The target was dihydrodipicolinate reductase from Enterobacterales, possibly just one domain of it. Its site combined a strand with a helical stretch, mixing hydrophobic side chains with several arginines. The binder was an antibody Fv, numbered here sequentially along each chain. All structures and binding effects below came from prediction, not measurement.

Target sequence: MELAGKVKTANGYAHVSVEASFSRSVHGEQVEFLVTRSMNDHHLVVTHKLSGRMVCPIDFLATALEGAELAGRKALDSFLFGVGEKRFIDAVSRSTAS

Starting binder: VH: EVQLQQSGVELVRAGSSVKMSCKASGYTFTDYRMNWVKQRPGQGLEWIGYNYPGNGETTYNEKFKGKTTLTVDKSSNTAYMQLRSLTSEDSAVYFCARSEYDEGNNYFDYWGQGTTLTVSS VL: DIQMTQIPSSLSASLGDRVSISCRASQDILDFFNWYQQKPDGTIKLLIYFADELQSGVPSRFSGSGSGTDYSLTISNLEQEDIATYFCQQVAHKPFTFGGGTKLEIK

Modelled complex:
């Protein structure tokens, strides 16, 4: 089931195709994520649901082989390992403090 | 006091190889990544890659795979970078710089003084 | 690769001035962003990490700001020792990438 969504861009919000959604514990907090596809170039990314911010890209081949949710979870795991979960929470908390 | 002492100036012929060093002191060598950065005049800074001496991890910027080999010697607290098949494009100052292994700390808090490499034809 | 566009490439200012240097990332880098200073003798040091956190030992006249794709370094009350080239860096995604640098001169 495909749901339309919005993501934050430099020029406001843009419409995207939502291919999956999932939650993950990040630094002791349950955080909601989407797998979104750009209508412009069809690239897949993990998106932070509350803020609409792009988090990390997802390889298209991985999506085709494993499905959007699993490919998204693996991409997110790799990203969070690289930058740190606490720092990630700090960054997205700045943008959702409203 | 954290120090990163790099090896001296290199003048080498095109087609050869060079290996430069970065000796670390004042901290636990195996707790930090060692990054390498290239600086050409007018080209800015380019990240080459890092070793993590604690577990042997090595990561390269794809642009520098095949050109560089990054190694460490834990017994001497020294990181090494070898450049092969040298061309004039390799003439630059090369820096080592440490970063914490812990998540979220990918900033380079201490830098070596740089090693100037000049490749002559 | 994430492109870091740094503006201006050079600037000239007077002692005591306030200047700002900007850096734009080609995508959101989630504040995984650093500033470095390179002195004329070639030595490099960290000024600011995680967009706005001041490194120990760096004078408080240096400050960082920004989020998402747009970041800036502000130097207030310029001093002679601030003659240097300044570089931004993103560390959200490998390869880590730097801006082209801003050469600061004092007239």
């Amino acid at each position: 089931m495909e749901l339309a969504g919005k993501v934050k861009t430099a020029n406001g919000y843009a419409h995207v195709s939502v291919e999956a959604s999932f939650s993950r514990s990040v630094h002791g907090e349950q955080v909601e994520f989407l797998v979104t596809r750009s209508m412009n170039d069809h690239h897949l990314v993990v998106t932070h649901k509350l803020s609409g911010r792009m988090v990390c890209p997802i390889d298209f081949l991985a999506t085709a082989l494993e499905g959007a949710e699993l490919a998204g979870r693996k991409a997110l795991d790799s990203f969070l390992f690289g930058v740190g979960e606490k720092r990630f929470i700090d960054a997205v908390s700045r943008s959702t403090a409203s | 006091e954290v120090q990163l002492q790099q090896s001296g100036v290199e003048l080498v012929r095109a087609g050869s190889s060079v290996k430069m060093s970065c000796k670390a002191s004042g901290y636990t060598f195996t707790d930090y990544r060692m990054n390498w950065v290239k600086q050409r005049p007018g080209q800015g800074l380019e990240w080459i890659g890092y070793n993590y001496p604690g577990n042997g991890e090595t990561t390269y910027n794809e642009k520098f795979k095949g050109k560089t080999t990054l190694t460490v010697d834990k017994s001497s607290n020294t990181a090494y970078m070898q450049l092969r098949s040298l061309t004039s494009e390799d003439s630059a100052v090369y820096f080592c710089a440490r970063s914490e292994y812990d998540e979220g700390n990918n900033y380079f808090d201490y830098w070596g003084q740089g090693t100037t490499l000049t490749v002559s034809s | 690769d994430i492109q870091m566009t740094q503006i201006p490439s050079s600037l000239s200012a007077s002692l005591g001035d306030r200047v700002s240097i900007s850096c734009r990332a080609s995508q959101d880098i989630l504040d995984f962003f650093n500033w470095y200073q390179q002195k004329p003798d070639g030595t490099i040091k960290l000024l600011i990490y995680f967009a706005d956190e001041l490194q120990s030992g760096v004078p408080s006249r240096f400050s960082g700001s920004g989020s998402g794709t747009d970041y800036s370094l502000t130097i207030s009350n310029l001093e002679q020792e601030d003659i240097a080239t300044y570089f931004c860096q993103q560390v959200a995604h490998k390869p880590f990438t730097f801006g082209g640098g801003t050469k600061l001169e004092i007239k």

Each variant was compared with the reference, meaning the best design up to that point.

The first swap was light Phe32Asn, in CDR-L1, where the phenylalanine lay against target Val83 and Arg87. When it was introduced, the predicted complex was far weaker, and the swap was dropped. No reliable pose emerged, perhaps because a small amide could not cover the valine and the arginine's aliphatic stem as the ring had.

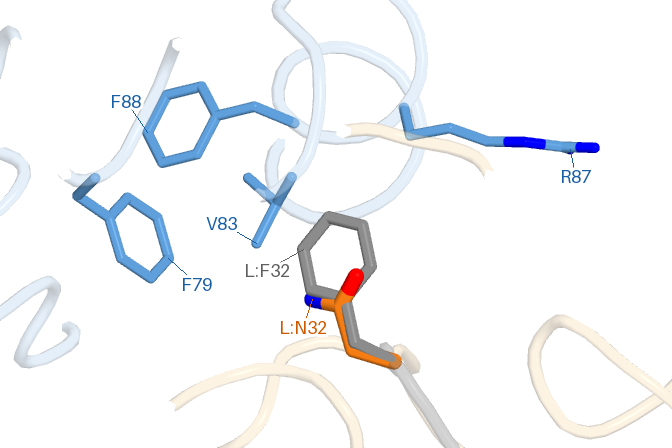
Light Phe32Asn overlaid on the earlier pose, with the old side chain gray, the new one orange, and target Phe79, Val83, Arg87 and Phe88 blue. In every panel, a dashed line is a polar contact in that particular model; the discussion ignores those that don't recur across predictions.

Light Tyr49Gln changed a framework residue that only grazed target Arg87. This variant gained predicted affinity and became the reference. Glutamine made the same marginal contact, so the contacts did not explain the gain.

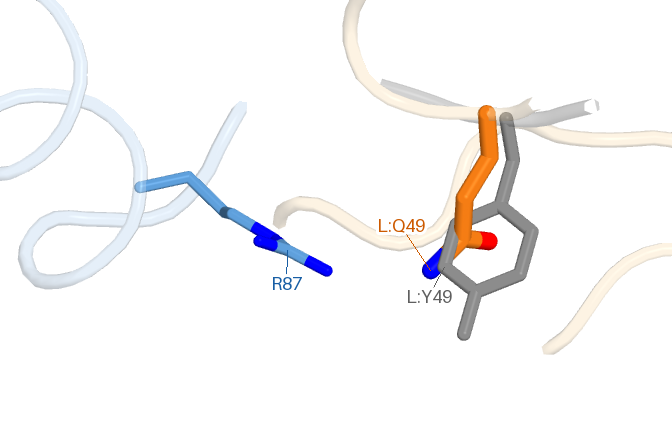
Light Tyr49Gln beside target Arg87.

Light Phe50Tyr added a hydroxyl to a CDR-L2 ring resting on target Arg87, Asp90, Ala91 and Arg94. The binder was expected to bind less tightly, and phenylalanine stayed. Tyrosine hydrogen-bonded to the backbone of Arg87 and Ala91 but stopped packing against Asp90 and Ala91, so the new bonds apparently did not repay the lost packing in this background.

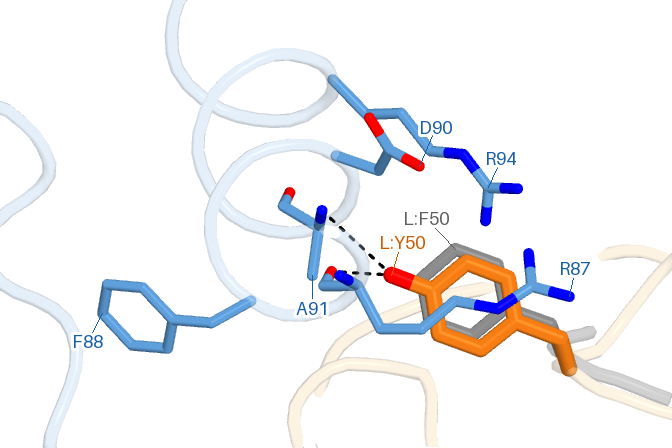
Light Phe50Tyr with target Arg87, Phe88, Asp90, Ala91 and Arg94.

Light Asp28Tyr removed a CDR-L1 salt bridge to target Arg53. Computed affinity hardly moved, and the reference was kept. The pose shifted, putting tyrosine against target Val45 and Met54 through Pro57, while light Leu30 reached Ala91 and Val92. The heavy chain lost its contacts with target Phe81, Gly82 and Val83 but gained a hydrogen bond to Arg87. Gains and losses seemed to cancel.

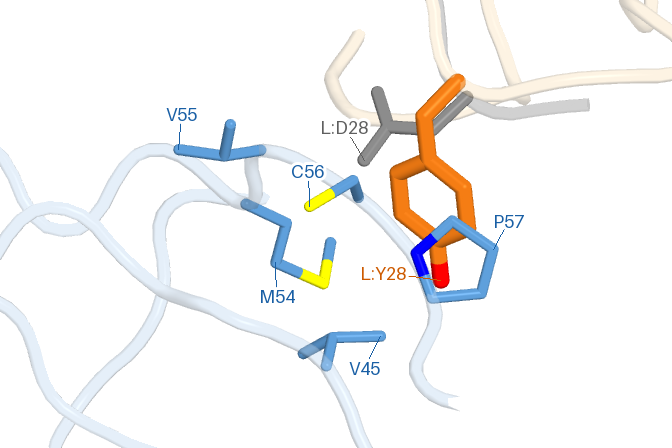
Light Asp28Tyr with target Val45 and Met54 through Pro57, the old binder overlaid on the new pose.

Light Phe32Ser + Val91Lys replaced the ring on target Val83 and Arg87, along with a CDR-L3 valine that brushed Val83. Put simply, the pair made the modelled binder stick far less tightly, and it was discarded. Neither new residue held a steady contact, though the heavy chain picked up contacts with target Phe81 and Arg87. Losing the ring or placing lysine near an arginine could each have hurt.

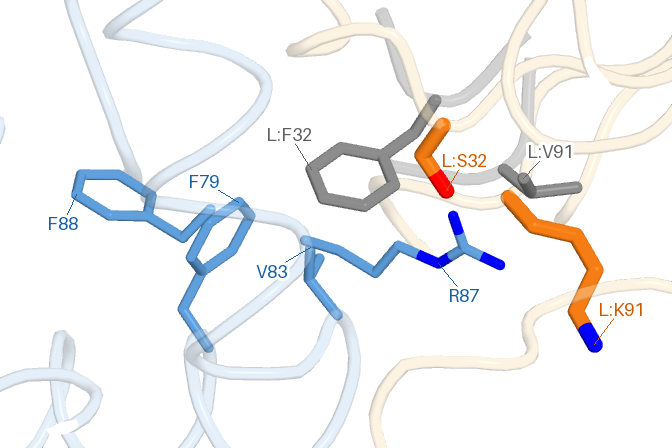
Light Phe32Ser + Val91Lys with target Phe79, Val83, Arg87 and Phe88.

In CDR-H3, heavy Gly104Ala + Asn106Pro altered two residues that hydrogen-bonded to the target backbone, glycine at Val83 and asparagine at Gly82. Against the reference, the prediction was far weaker, so the pair was left behind. There was no dependable pose. Proline lacks asparagine's hydrogen-bond donors and may have distorted the loop, but this variant could not separate the two swaps.

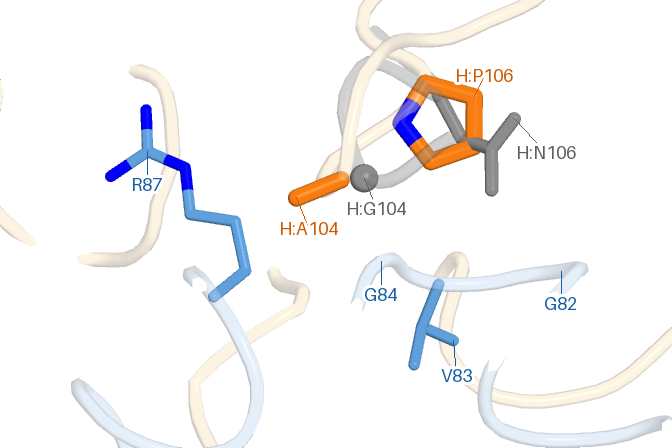
Heavy Gly104Ala + Asn106Pro overlaid on the earlier pose, with target Gly82, Val83, Gly84 and Arg87.

Heavy Gly104Arg + light Asp31Asn changed that same glycine and a CDR-L1 aspartate that touched target Ala91 and formed a salt bridge with Arg94. With both introduced, the computed complex was much weaker, and neither was kept. The binder had no convincing placement. Both swaps made it more positive opposite an arginine-rich surface, a plausible cause, as was the added bulk in the loop.

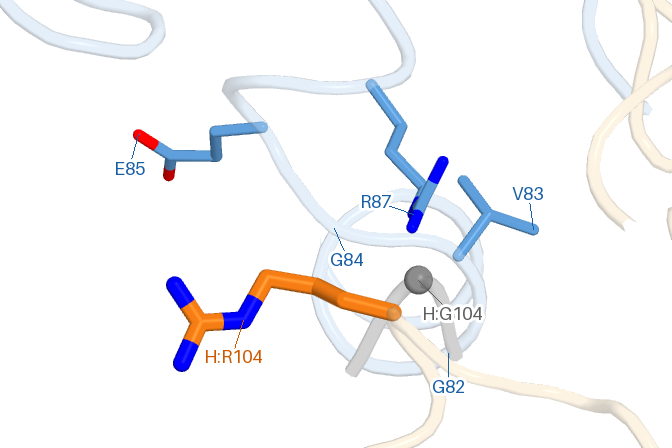
Heavy Gly104Arg with target Gly82, Val83, Gly84, Glu85 and Arg87.

Heavy Gly104Val + light Phe32Ile put branched side chains at two positions contacting target Val83, the light one also touching Arg87. This variant lost a great deal of predicted affinity and was set aside. Again no trustworthy pose formed. Valine may have strained the loop, or isoleucine may have been a poor substitute for a flat ring.

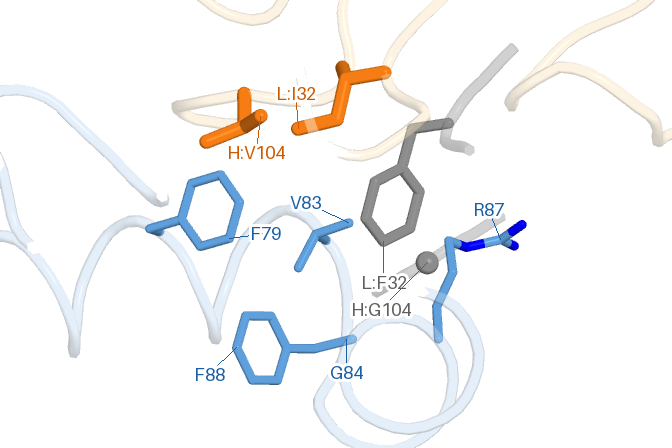
Heavy Gly104Val + light Phe32Ile with target Phe79, Val83, Gly84, Arg87 and Phe88.

Light Leu30Val shortened a CDR-L1 residue that, in the reference, packed against target Arg53, Phe79 and Phe88. The binder was expected to hold less tightly, so leucine remained. Valine kept both phenylalanines but lost Arg53, suggesting that it underfilled the space between strand and helix.

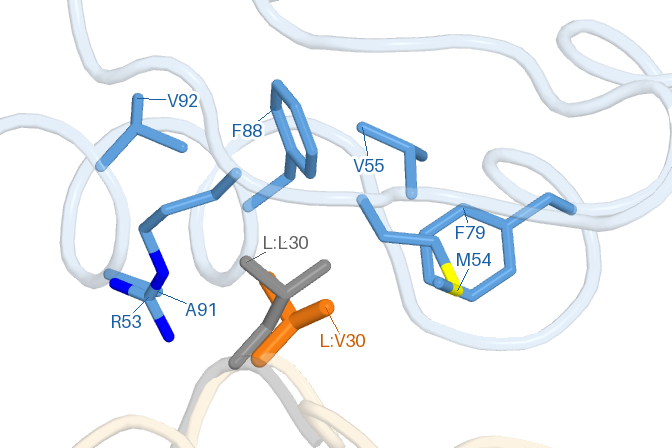
Light Leu30Val with target Arg53, Met54, Val55, Phe79, Phe88, Ala91 and Val92.

Light Leu30Phe put an aromatic ring in place of the same leucine, amid target Arg53, Phe79 and Phe88. Predicted affinity moved upward, making this the reference. The ring gave up Phe79 but kept Arg53 and Phe88 and added Met54, Val55, Ala91 and Val92. Better filling of this largely hydrophobic pocket probably outweighed the contacts lost elsewhere, heavy Glu103 with target Phe81 and light Gln27 with Met54.

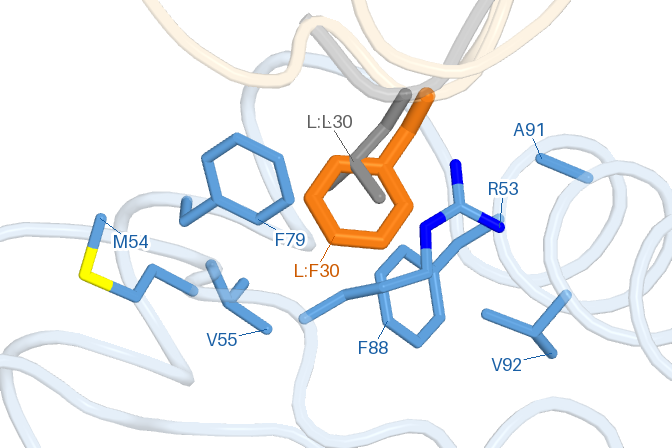
Light Leu30Phe with target Arg53, Met54, Val55, Phe79, Phe88, Ala91 and Val92.

Heavy Gly104Ala + light Phe30Trp enlarged both the glycine bonded to target Val83 and the ring in that pocket. Together they made the modelled binder stick more tightly, and both were carried forward. Alanine packed against Val83 in place of the backbone bond. Tryptophan kept most of the ring's contacts, reached target His48 and hydrogen-bonded to the Met54 backbone. Light Asp31 lost target Ala91, and light His93 lost a bond to the Val55 backbone. Neither swap could be credited alone, but alanine was evidently tolerable here, which cast suspicion on proline in the earlier pair.

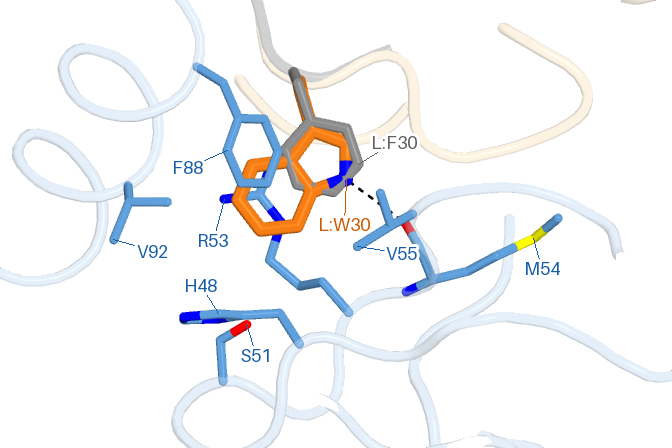
Light Phe30Trp with target His48, Ser51, Arg53, Met54, Val55, Phe88 and Val92.

Light Phe50Tyr was then tried in this background, where phenylalanine still lay on target Arg87, Asp90, Ala91 and Arg94, and its backbone also bonded to Arg94. Variant and reference were about equivalent in the prediction, and phenylalanine stayed. Tyrosine again traded packing for bonds to the Arg87 and Ala91 backbone, while keeping the Arg94 bond. Why the trade now cost nothing was unclear.

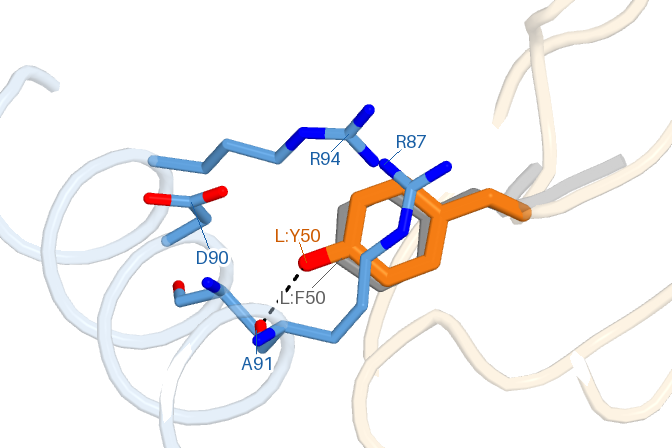
Light Phe50Tyr with target Arg87, Asp90, Ala91 and Arg94.

Light Trp30Ser removed the indole that spanned target His48, Arg53, Met54, Val55, Phe88, Ala91 and Val92. With serine introduced, the predicted complex was far weaker, and tryptophan was retained. No credible pose remained, presumably because the pocket was left nearly empty.

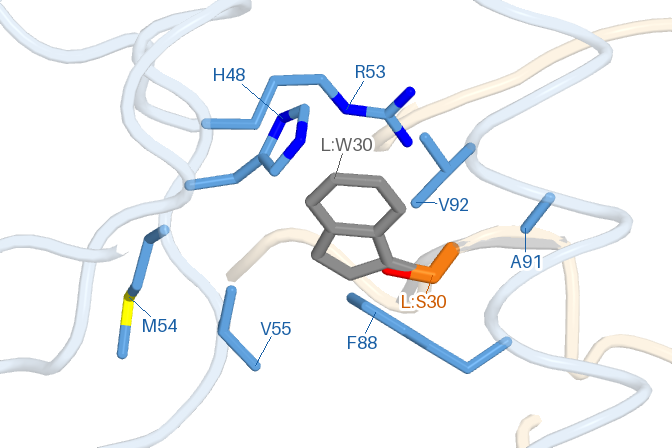
Light Trp30Ser overlaid on the earlier pose, with target His48, Arg53, Met54, Val55, Phe88, Ala91 and Val92.

Light Phe50Tyr + His93Asn changed the ring on the Arg87 to Arg94 stretch of target helix and a CDR-L3 histidine packed against target Cys56 and Phe79. This variant lost predicted affinity and was not adopted. Tyrosine made its usual bonds to Arg87 and Ala91, but asparagine only skimmed Phe79, and light Tyr50 and Glu53 lacked the reference's hydrogen bond and salt bridge to Arg94. Since tyrosine alone had been neutral in this background, losing the histidine was the likelier cause.

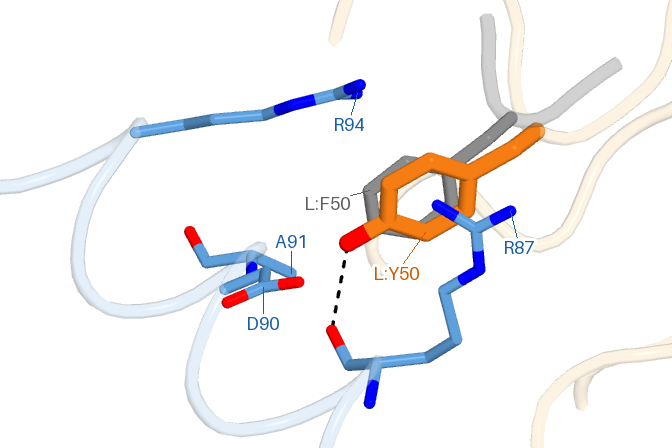
Light Phe50Tyr with target Arg87, Asp90, Ala91 and Arg94.

Light Gln27Ser trimmed a CDR-L1 residue that leaned on target Met54 in the reference. The binder was expected to bind about as tightly, and glutamine stayed. Serine scarcely reached Met54, so that contact probably contributed little.

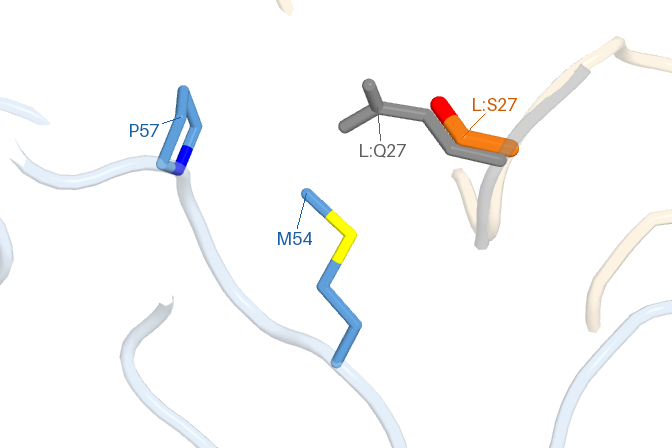
Light Gln27Ser with target Met54 and Pro57.

Heavy Asn106Leu replaced the side chain bonded to the backbone of target Gly82. Computed affinity was essentially unmoved, and the reference stood. Leucine packed against Val83 instead, while light Glu53 lost its salt bridge to Arg94. The asparagine's hydrogen bond thus appeared replaceable by hydrophobic contact.

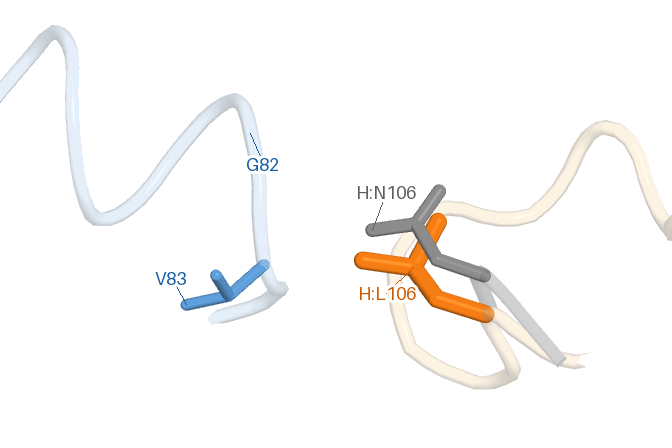
Heavy Asn106Leu with target Gly82 and Val83.

The best design overall carried heavy Gly104Ala + light Leu30Trp + Tyr49Gln. It was predicted to bind far better than the start, with a confidently modelled interface.

Final binder: VH: EVQLQQSGVELVRAGSSVKMSCKASGYTFTDYRMNWVKQRPGQGLEWIGYNYPGNGETTYNEKFKGKTTLTVDKSSNTAYMQLRSLTSEDSAVYFCARSEYDEANNYFDYWGQGTTLTVSS VL: DIQMTQIPSSLSASLGDRVSISCRASQDIWDFFNWYQQKPDGTIKLLIQFADELQSGVPSRFSGSGSGTDYSLTISNLEQEDIATYFCQQVAHKPFTFGGGTKLEIK

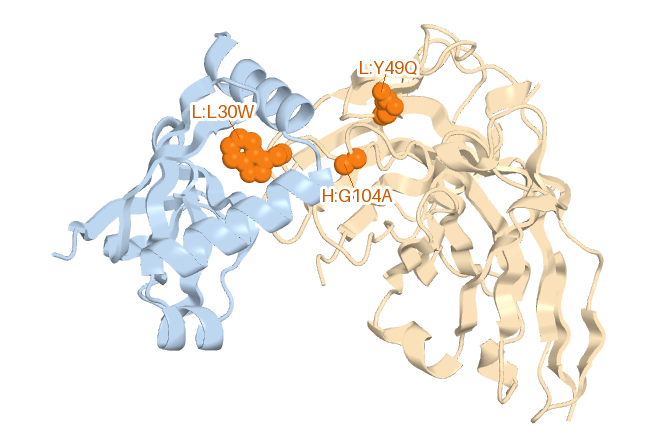
The final complex, with the target pale blue, the binder pale orange and side chains differing from the start as orange spheres.

The predictions favored a large aromatic at light 30, filling the pocket around target Arg53, Val55, Phe88, Ala91 and Val92. Phenylalanine beat leucine, the best design had tryptophan, and valine and serine lost ground. They also favored keeping light Phe32 against target Val83 and Arg87, since every variant replacing it fared far worse, and probably light His93 against Cys56 and Phe79. At light 50, tyrosine never improved on phenylalanine, while at light 49, glutamine beat tyrosine for no visible reason.

Around this core, acidic residues met the target's arginines: light Asp28 paired with Arg53, Asp31 and Asp52 with Arg94, and Glu53 with both Arg87 and Arg94. Their individual worth was less certain, and Asp28 could be traded for tyrosine in a shifted pose. Light 27 and heavy 106 also had some latitude. The modelled results favored a small residue at heavy 104. They argued against shrinking the core aromatics and, more tentatively because these swaps came only in pairs, against added positive charge near the arginines, arginine or valine at heavy 104, and proline at heavy 106.